Designing a minibinder against a bacterial hemerythrin domain-containing protein

The target was a bacterial hemerythrin domain-containing protein: MTDMQKVDPEKYAAVADNFVYVHRALRRDLDRIIDGGEELFQSDFPRFARILEKHSELEDQLFFPALEERAPGITRESDDQHQQVETLVADLATGKCNDTAKSLLQLRELLHSHLEEEEQKVMPAMMDHFEAAEIWALDGRIMEFCSPEFMQEMLPWWFEHIVAEDRVCVAQNMAVGVPADFLPVLCQWIAAGLTESEWAELTEKVPALKIPTPS

The starting binder was: MTKEQLLELVDALRRAGYEFKSDEEDLENIDEVDIVDLYFENTESGRRITVEYDSKKKSASMTFEKIEN

Co-folded model of the target and the binder:
């Protein structure tokens, strides 16, 4: 629901990329892979797995330690769920599952439950225990954990798998949180995930993404 | 990260206003050394980006820093 967004829009904007918009893309991509059968599993599940692993690592290395200092114990269940998800993803990725379709449905149920735990408990705790500026400072450190190769893969995937209004929200957050002289680099990767009309619509609504063309 | 993906990153940095400060031969010969540091500076913003490329691992990392005044 959007109750947290209405109560504290500034803090919500700071947490939403990681805890709402990445989560929506993960849910959509997994559903698409499940619906697409064996061929799509073979071609696209490895990318899904890499992105999910990095998302969980980012939480484990950046957000959860900061939150645990202020609210000890609040991330324990999510940490346990990261391990359960990792095990099942590894079994799927290495062909150790007897019934791939059944295991994908098990992963979906486990992942949805895990993402809901974060959205219902971890995200509100972040908003309760931090000022917005502190959350933005954590967000500013995300790039310390992301290689250029990962960003080139993740950003087009992310924008492809969220809806137009979510794209506007994420882009507005990036314009606030990303150094202005680096934002054009990221925009090139974002645009690779969108059609020309989708990119045009996004940049009309978020003019900060328009890259001046040097000549 | 392939050499082609690395070159796309270099082009993206140049389009964003970063001047390439390393030797072009280092970029052309990227696969001939184990580890190469590629330097980019934007004097208008006062930032420096270092891209470290490991040709054996086919991986890159980026470091962001302020240009000293």
């Amino acid at each position: 629901m959007t109750d947290m967004q209405k109560v504290d829009p500034e803090k919500y904007a700071a947490v939403a990329d990681n805890f709402v918009y990445v989560h929506r893309a993960l849910r959509r991509d997994l559903d698409r892979i499940i619906d697409g059968g064996e061929e799509l599993f073979q071609s696209d599940f490895p990318r899904f797995a890499r992105i999910l692993e990095k998302h969980s690592e980012l939480e484990d290395q950046l957000f959860f330690p900061a939150l645990e200092e202020r609210a000890p114990g609040i991330t324990r269940e999510s940490d346990d769920q990261h391990q359960q998800v990792e095990t099942l993803v590894a079994d799927l990725a290495t062909g150790k599952c007897n019934d791939t379709a059944k295991s994908l449905l098990q992963l979906r149920e486990l992942l949805h439950s895990h993402l809901e735990e974060e959205e219902q408990k971890v995200m509100p705790a972040m908003m309760d225990h931090f000022e917005a500026a502190e959350i933005w400072a954590l967000d500013g450190r995300i790039m310390e954990f992301c290689s250029p190769e990962f960003m080139q893969e993740m950003l087009p995937w992310w924008f492809e798998h969220i809806v137009a209004e979510d794209r506007v929200c994420v882009a507005q957050n990036m314009a606030v949180g990303v150094p202005a002289d680096f934002l054009p680099v990221l925009c090139q990767w974002i645009a690779a995930g969108l059609t020309e009309s989708e990119w045009a619509e996004l940049t009309e609504k978020v003019p900060a993404l328009k890259i001046p063309t040097p000549s | 990260m392939t050499k082609e993906q690395l070159l796309e990153l270099v082009d993206a940095l140049r389009r964003a206003g970063y001047e390439f400060k390393s030797d072009e031969e280092d970029l052309e010969n990227i696969d001939e050394v184990d580890i190469v540091d590629l330097y980019f500076e934007n004097t208008e913003s006062g930032r420096r980006i270092t891209v470290e490329y490991d040709s054996k691992k086919k991986s890159a990392s980026m470091t962001f820093e302020k240009i000293e005044n």

All structures and binding outcomes described here were computed rather than measured.

The first mutant, M1K/K58R, had lower predicted affinity than the starting design, our initial template. Binder Met1 had rested against target Pro148 and Glu149, while Lys58 only grazed that glutamate. Losing methionine's nonpolar contact may have mattered, but the mutant could not be placed reliably.

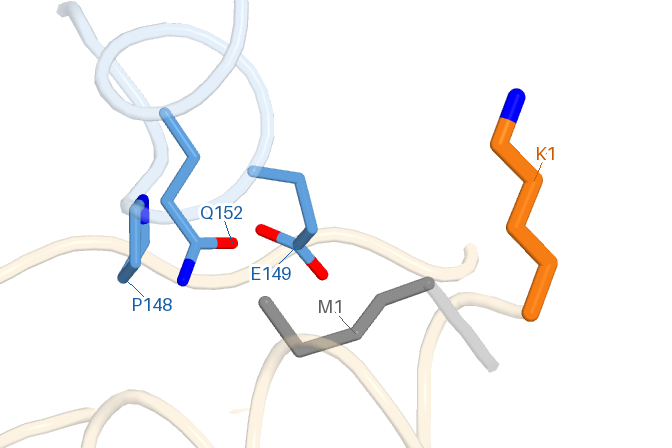
M1K near target Pro148 and Glu149, with the old side chain gray, the new one orange and target residues blue. Dashes in these pictures mark polar contacts in a single prediction; the description keeps to bonds found in a majority of the models.

S45T/A60S improved predicted binding and became the template. In a binder loop, Thr45 kept serine's hydrogen bond to target Asp181. On strand 3, Ser60 still lay against target Pro148 and added backbone and side-chain hydrogen bonds to Glu149. Those bonds offered a plausible explanation, although neither mutation was tried alone.

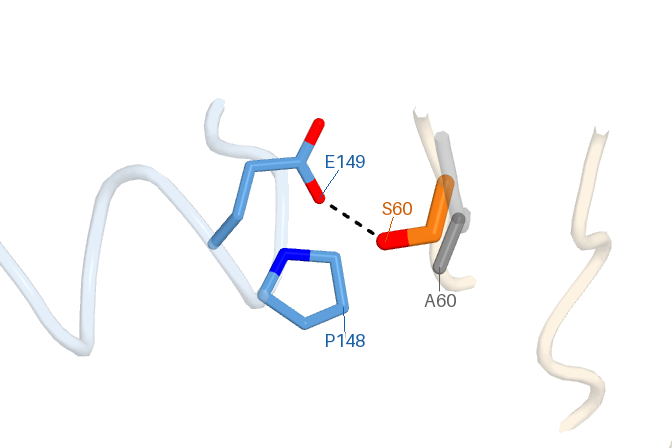
A60S beside target Pro148 and Glu149.

With Q5R/M62Q, predicted affinity was far lower. The binder's Gln5, in helix 1, had made a backbone hydrogen bond to target Gln152, and Met62, on strand 3, had fitted against target Pro148 and Phe182. No dependable pose emerged, but a polar amide probably suited that nonpolar patch poorly.

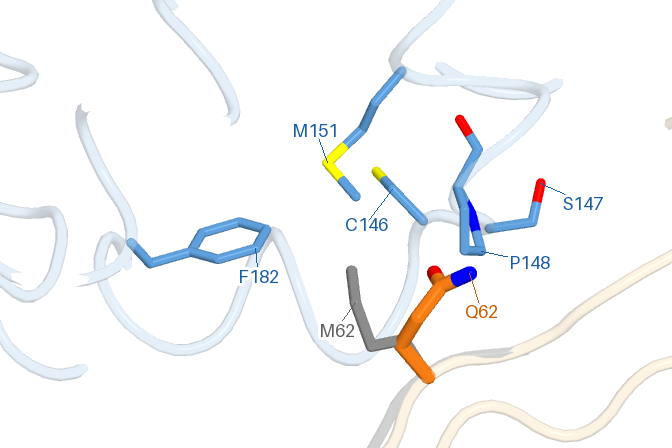
M62Q, laid onto the template's pose, near target Pro148, Met151 and Phe182.

M1Q/F64L was expected to hurt. It replaced the binder methionine touching target Pro148 and Glu149, along with the strand 3 ring touching target Met143 and Phe182. Either loss could have weakened the packing, and the new contacts remained uncertain.

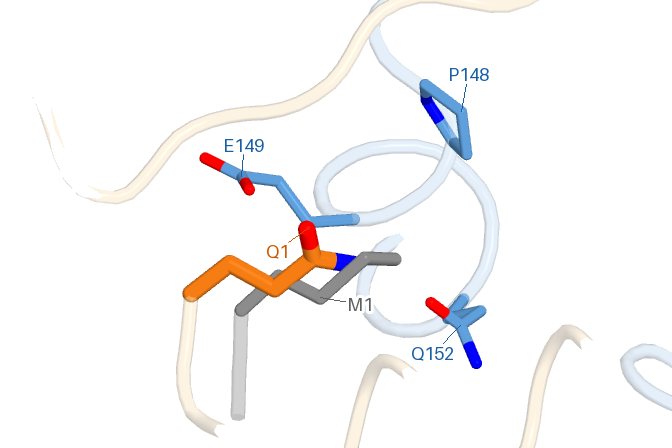
M1Q near target Pro148 and Glu149.

L13I/A16I sharply reduced predicted binding. In binder helix 1, Leu13 had contacted target Phe182, and Ala16 target Pro184. Isoleucine branches close to the backbone and may have crowded this helix face, though there was no trustworthy pose to check.

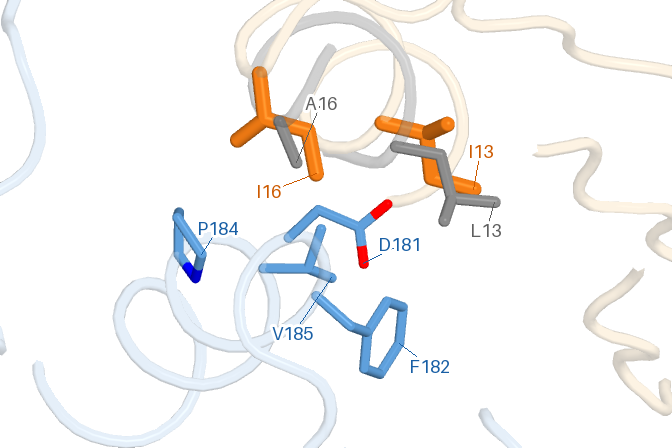
L13I and A16I near target Phe182, Pro184 and Val185.

Predicted affinity was higher for L9F/Y18F, and both mutations were carried forward. In helix 1, binder Phe9 kept leucine's contacts with target Pro148 and Trp189 and also reached Val185, suggesting that the larger ring filled this nonpolar surface better. Binder Phe18, in a loop, stayed against target Asp181 but lacked tyrosine's hydrogen bond. Elsewhere, binder Met62 gained contact with target Met151, and binder Ser60 lost its packing against target Pro148.

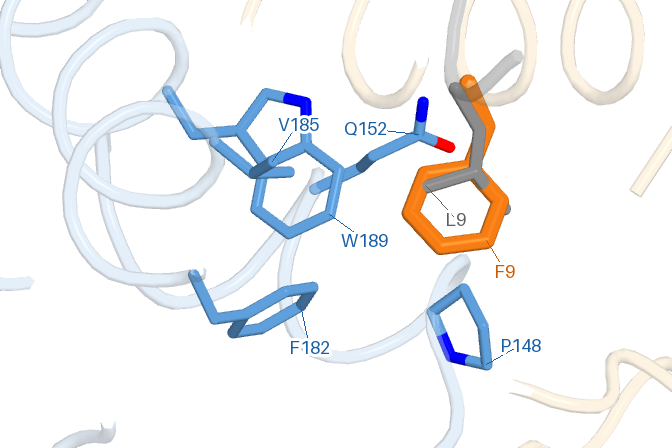
L9F among target Pro148, Val185 and Trp189.

F9V/A16N was expected to hurt badly and gave no reliable pose. Valine was probably too short to span target Pro148, Val185 and Trp189 as the ring had. Binder Ala16 had only brushed the target, but a larger, polar asparagine there may have added to the cost.

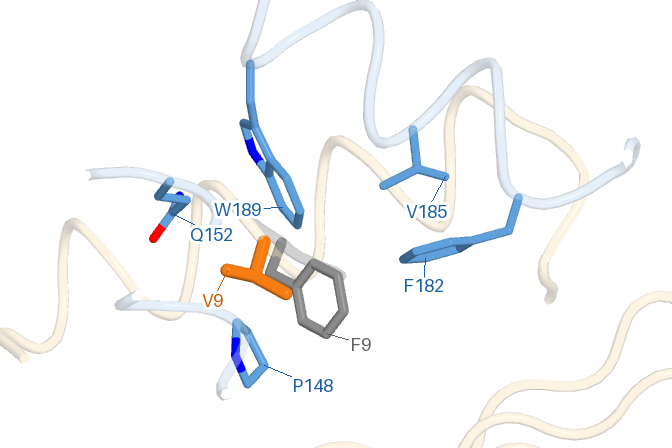
F9V among target Pro148, Val185 and Trp189.

A12Q/R15Y left predicted binding about unchanged, so the template stayed. On binder helix 1, Ala12 had scarcely reached target Val185 and Gln188, whereas glutamine lay against Gln188 and Trp189 and hydrogen-bonded to the latter. Binder Tyr15 traded arginine's hydrogen bond to target Gln188 for contact with Ile211 and a hydrogen bond to the Pro212 backbone. Binder Met62 also lost target Met151, so gains and losses may have cancelled.

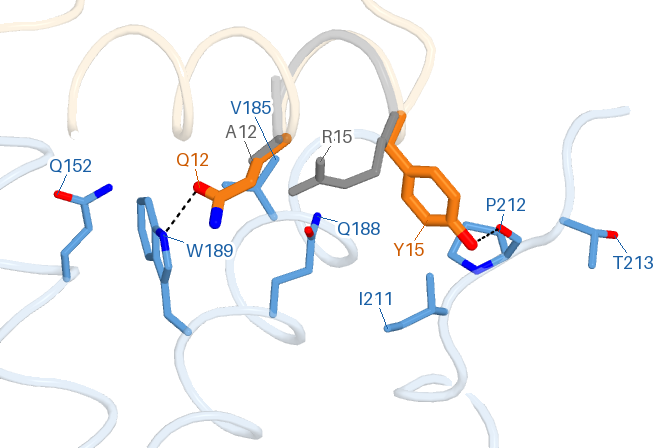
A12Q and R15Y near target Gln188, Trp189, Ile211 and Pro212.

R15L/N42K lowered predicted affinity. Binder Leu15 touched target Pro212 and Pro214 instead of hydrogen-bonding to Gln188, while Lys42 on binder strand 1, like asparagine before it, only skimmed target Asp181. Binder Gln5 regained its backbone hydrogen bond to target Gln152, so the contacts gave no clear explanation.

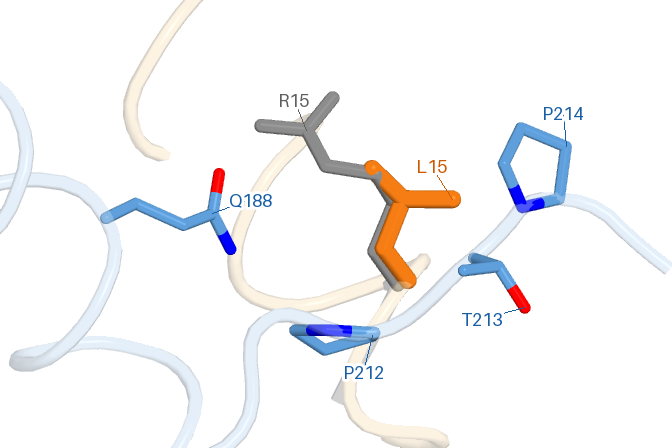
R15L near target Gln188, Pro212 and Pro214.

Predicted binding was greatly reduced by F9L/N42D, whose placement was uncertain. It removed the binder's ring from target Pro148, Val185 and Trp189 and put a negative charge near target Asp181. Since earlier templates had managed with Leu9, charge repulsion may well have contributed.

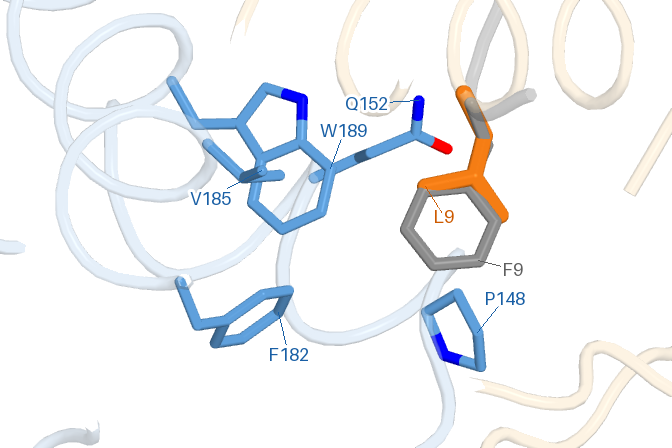
F9L among target Pro148, Val185 and Trp189.

L7I/A12L was expected to help, and it became the template. Binder Leu12 settled against target Val185, Gln188 and Trp189, a surface alanine had hardly reached. Position 7, also in helix 1, made no steady contact before or after, so Leu12 seemed the likelier cause. The gain came even though binder Phe9 lost target Val185, binder Met62 lost target Met151, and binder Arg15 lost its hydrogen bond to target Gln188.

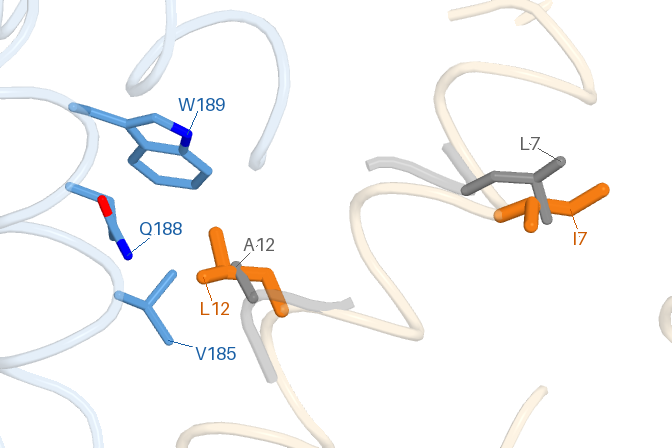
A12L and L7I, with target Val185, Gln188 and Trp189.

For L13Y/F64V, predicted affinity was much lower, and no convincing pose was found. Binder Leu13 had met target Phe182, and binder Phe64 had covered target Met143, Pro179 and Phe182. Tyrosine may have been too bulky for the first site, or valine too small for the second.

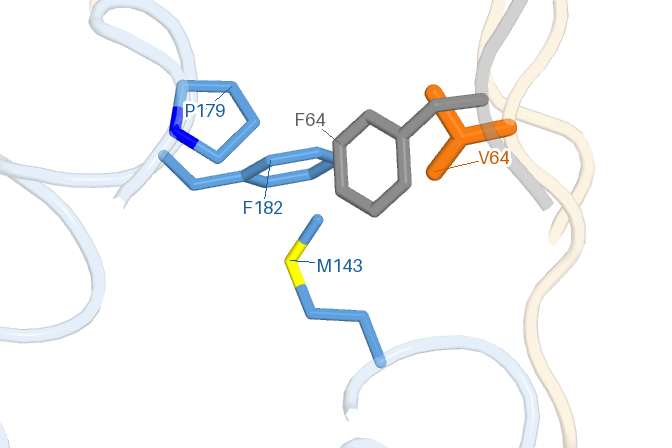
F64V near target Met143, Pro179 and Phe182.

K58E/M62F reduced predicted binding substantially. Binder Phe62 kept methionine's contacts with target Pro148 and Phe182 and added Met151. Binder Glu58, like lysine, only grazed target Glu149, but it brought like charges together, so either mutation could have been responsible.

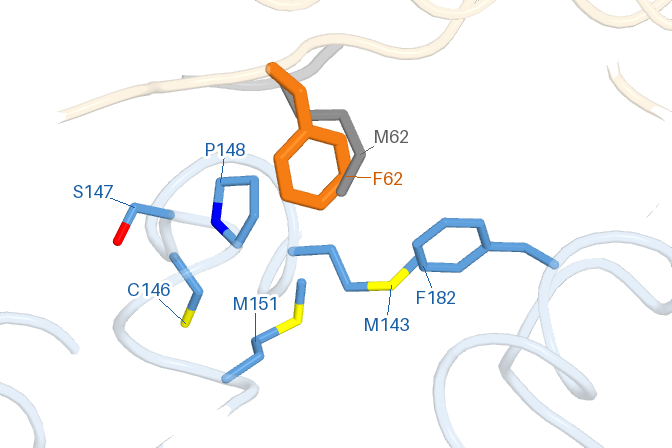
M62F near target Pro148, Met151 and Phe182.

M62F/K66P was expected to hurt. The new ring added target Met143 and Met151 to methionine's contacts, and binder Phe9 gained target Phe182. Binder position 66 had no steady target contact in either form, although proline could have disturbed strand 3.

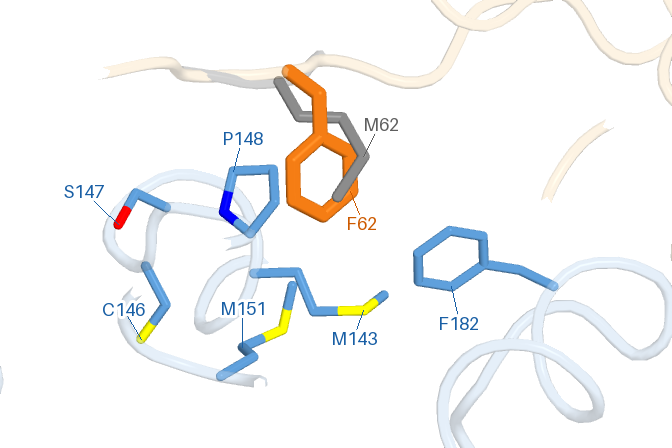
M62F among target Met143, Pro148, Met151 and Phe182.

D26E/M62F gave far lower predicted affinity. Binder Phe62 reached target Met143, Ser147 and Met151 as well as Pro148 and Phe182. The conservative change at position 26, in helix 2, involved no steady target contact, which cast suspicion on the ring.

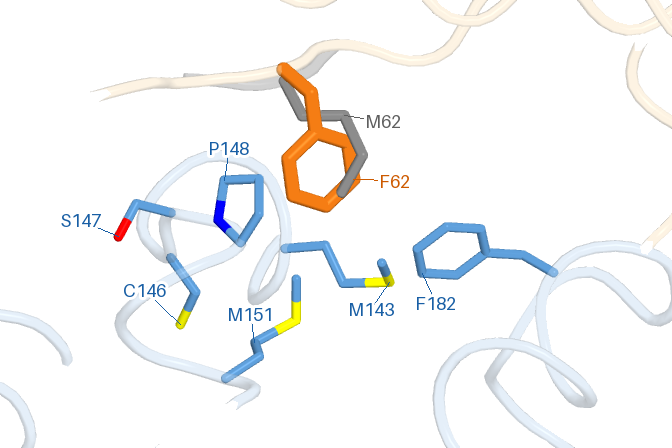
M62F beside target Met143, Ser147, Pro148 and Phe182.

With M62F/E68Q, predicted binding was strongly reduced. Phenylalanine again touched target Met143, Pro148, Met151 and Phe182, while binder loop position 68 stayed out of steady contact. The extra packing did not explain the loss.

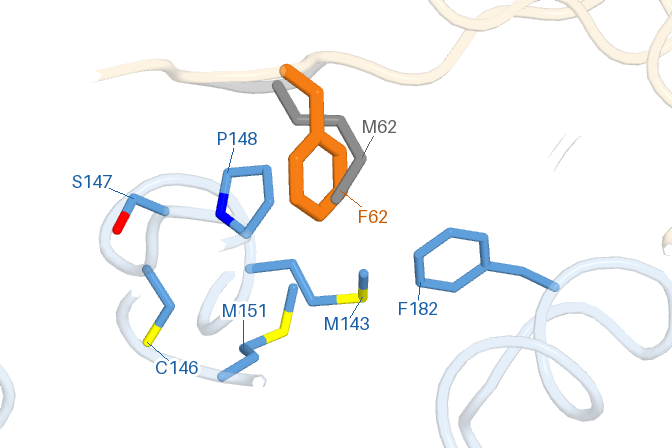
M62F with target Met143, Pro148, Met151 and Phe182.

M62F/E65G was expected to hurt severely. The ring made those same contacts, and binder position 65 held none before or after, though glycine may have loosened strand 3. Every mutant carrying Phe62 had fared worse, whatever its partner, suggesting that a rigid ring fitted this site less well than flexible methionine.

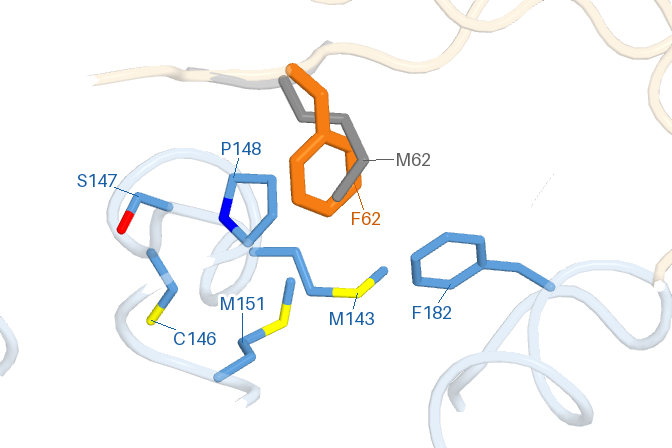
M62F against target Met143, Pro148, Met151 and Phe182.

R15D/D26E made essentially no difference to predicted binding and was not kept. Neither binder position had a steady target contact before or after, which may explain why even a charge reversal was tolerated. Binder Phe9 picked up target Phe182 without evident benefit.

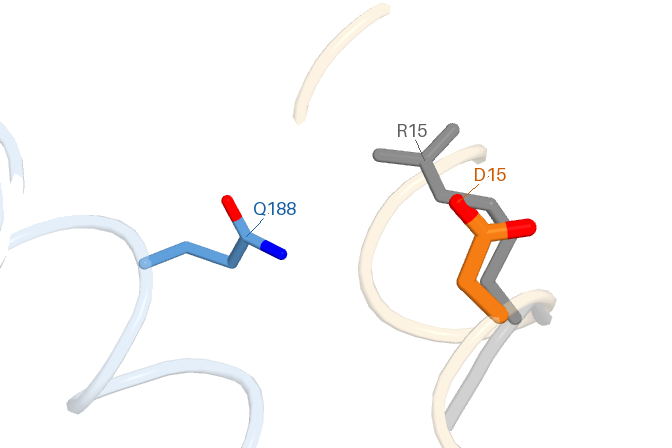
R15D near target Gln188.

The best design overall carried L7I/L9F/A12L/Y18F/S45T/A60S, with a confidently modelled interface and far higher predicted affinity than the start: MTKEQLIEFVDLLRRAGFEFKSDEEDLENIDEVDIVDLYFENTETGRRITVEYDSKKKSSSMTFEKIEN

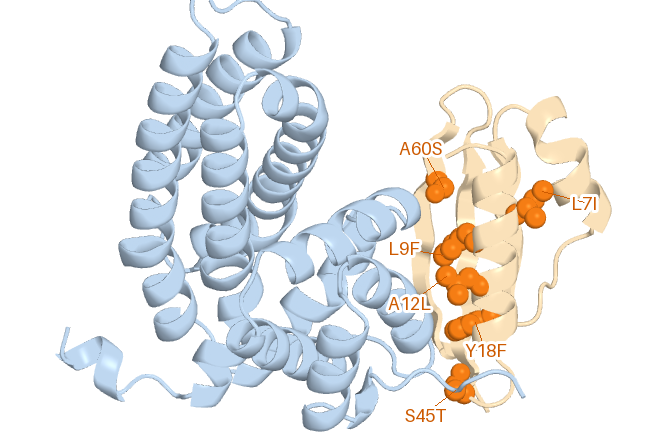
The whole final complex, with the target pale blue, the binder pale orange and side chains that differ from the start as orange spheres.

The predictions favored a binder that covered the target's nonpolar surface with well-fitted hydrophobic side chains. On helix 1, that meant aromatic Phe9 against target Pro148 and Trp189, Leu12 against target Val185, Gln188 and Trp189, and Leu13 against target Phe182. From the binder's strands, Ile49, flexible Met62 and aromatic Phe64 converged on that same Phe182, while binder Met1 lay over target Pro148 and Glu149.

Around this core, they favored polar partners for the target's acids. Binder Ser60 hydrogen-bonded to target Glu149, and target Asp181 received hydrogen bonds from binder Asn42 and Thr45, a salt bridge from Arg47 and packing from Phe18.

Because mutations came in pairs, the cautions were inferences. The predictions argued against shrinking binder positions 9 or 64, making Met1 polar, replacing Met62 with an amide or a ring, reshaping Leu13, enlarging Ala16, and placing acids near target Glu149 or Asp181. They also showed that added contacts alone did not guarantee higher predicted affinity.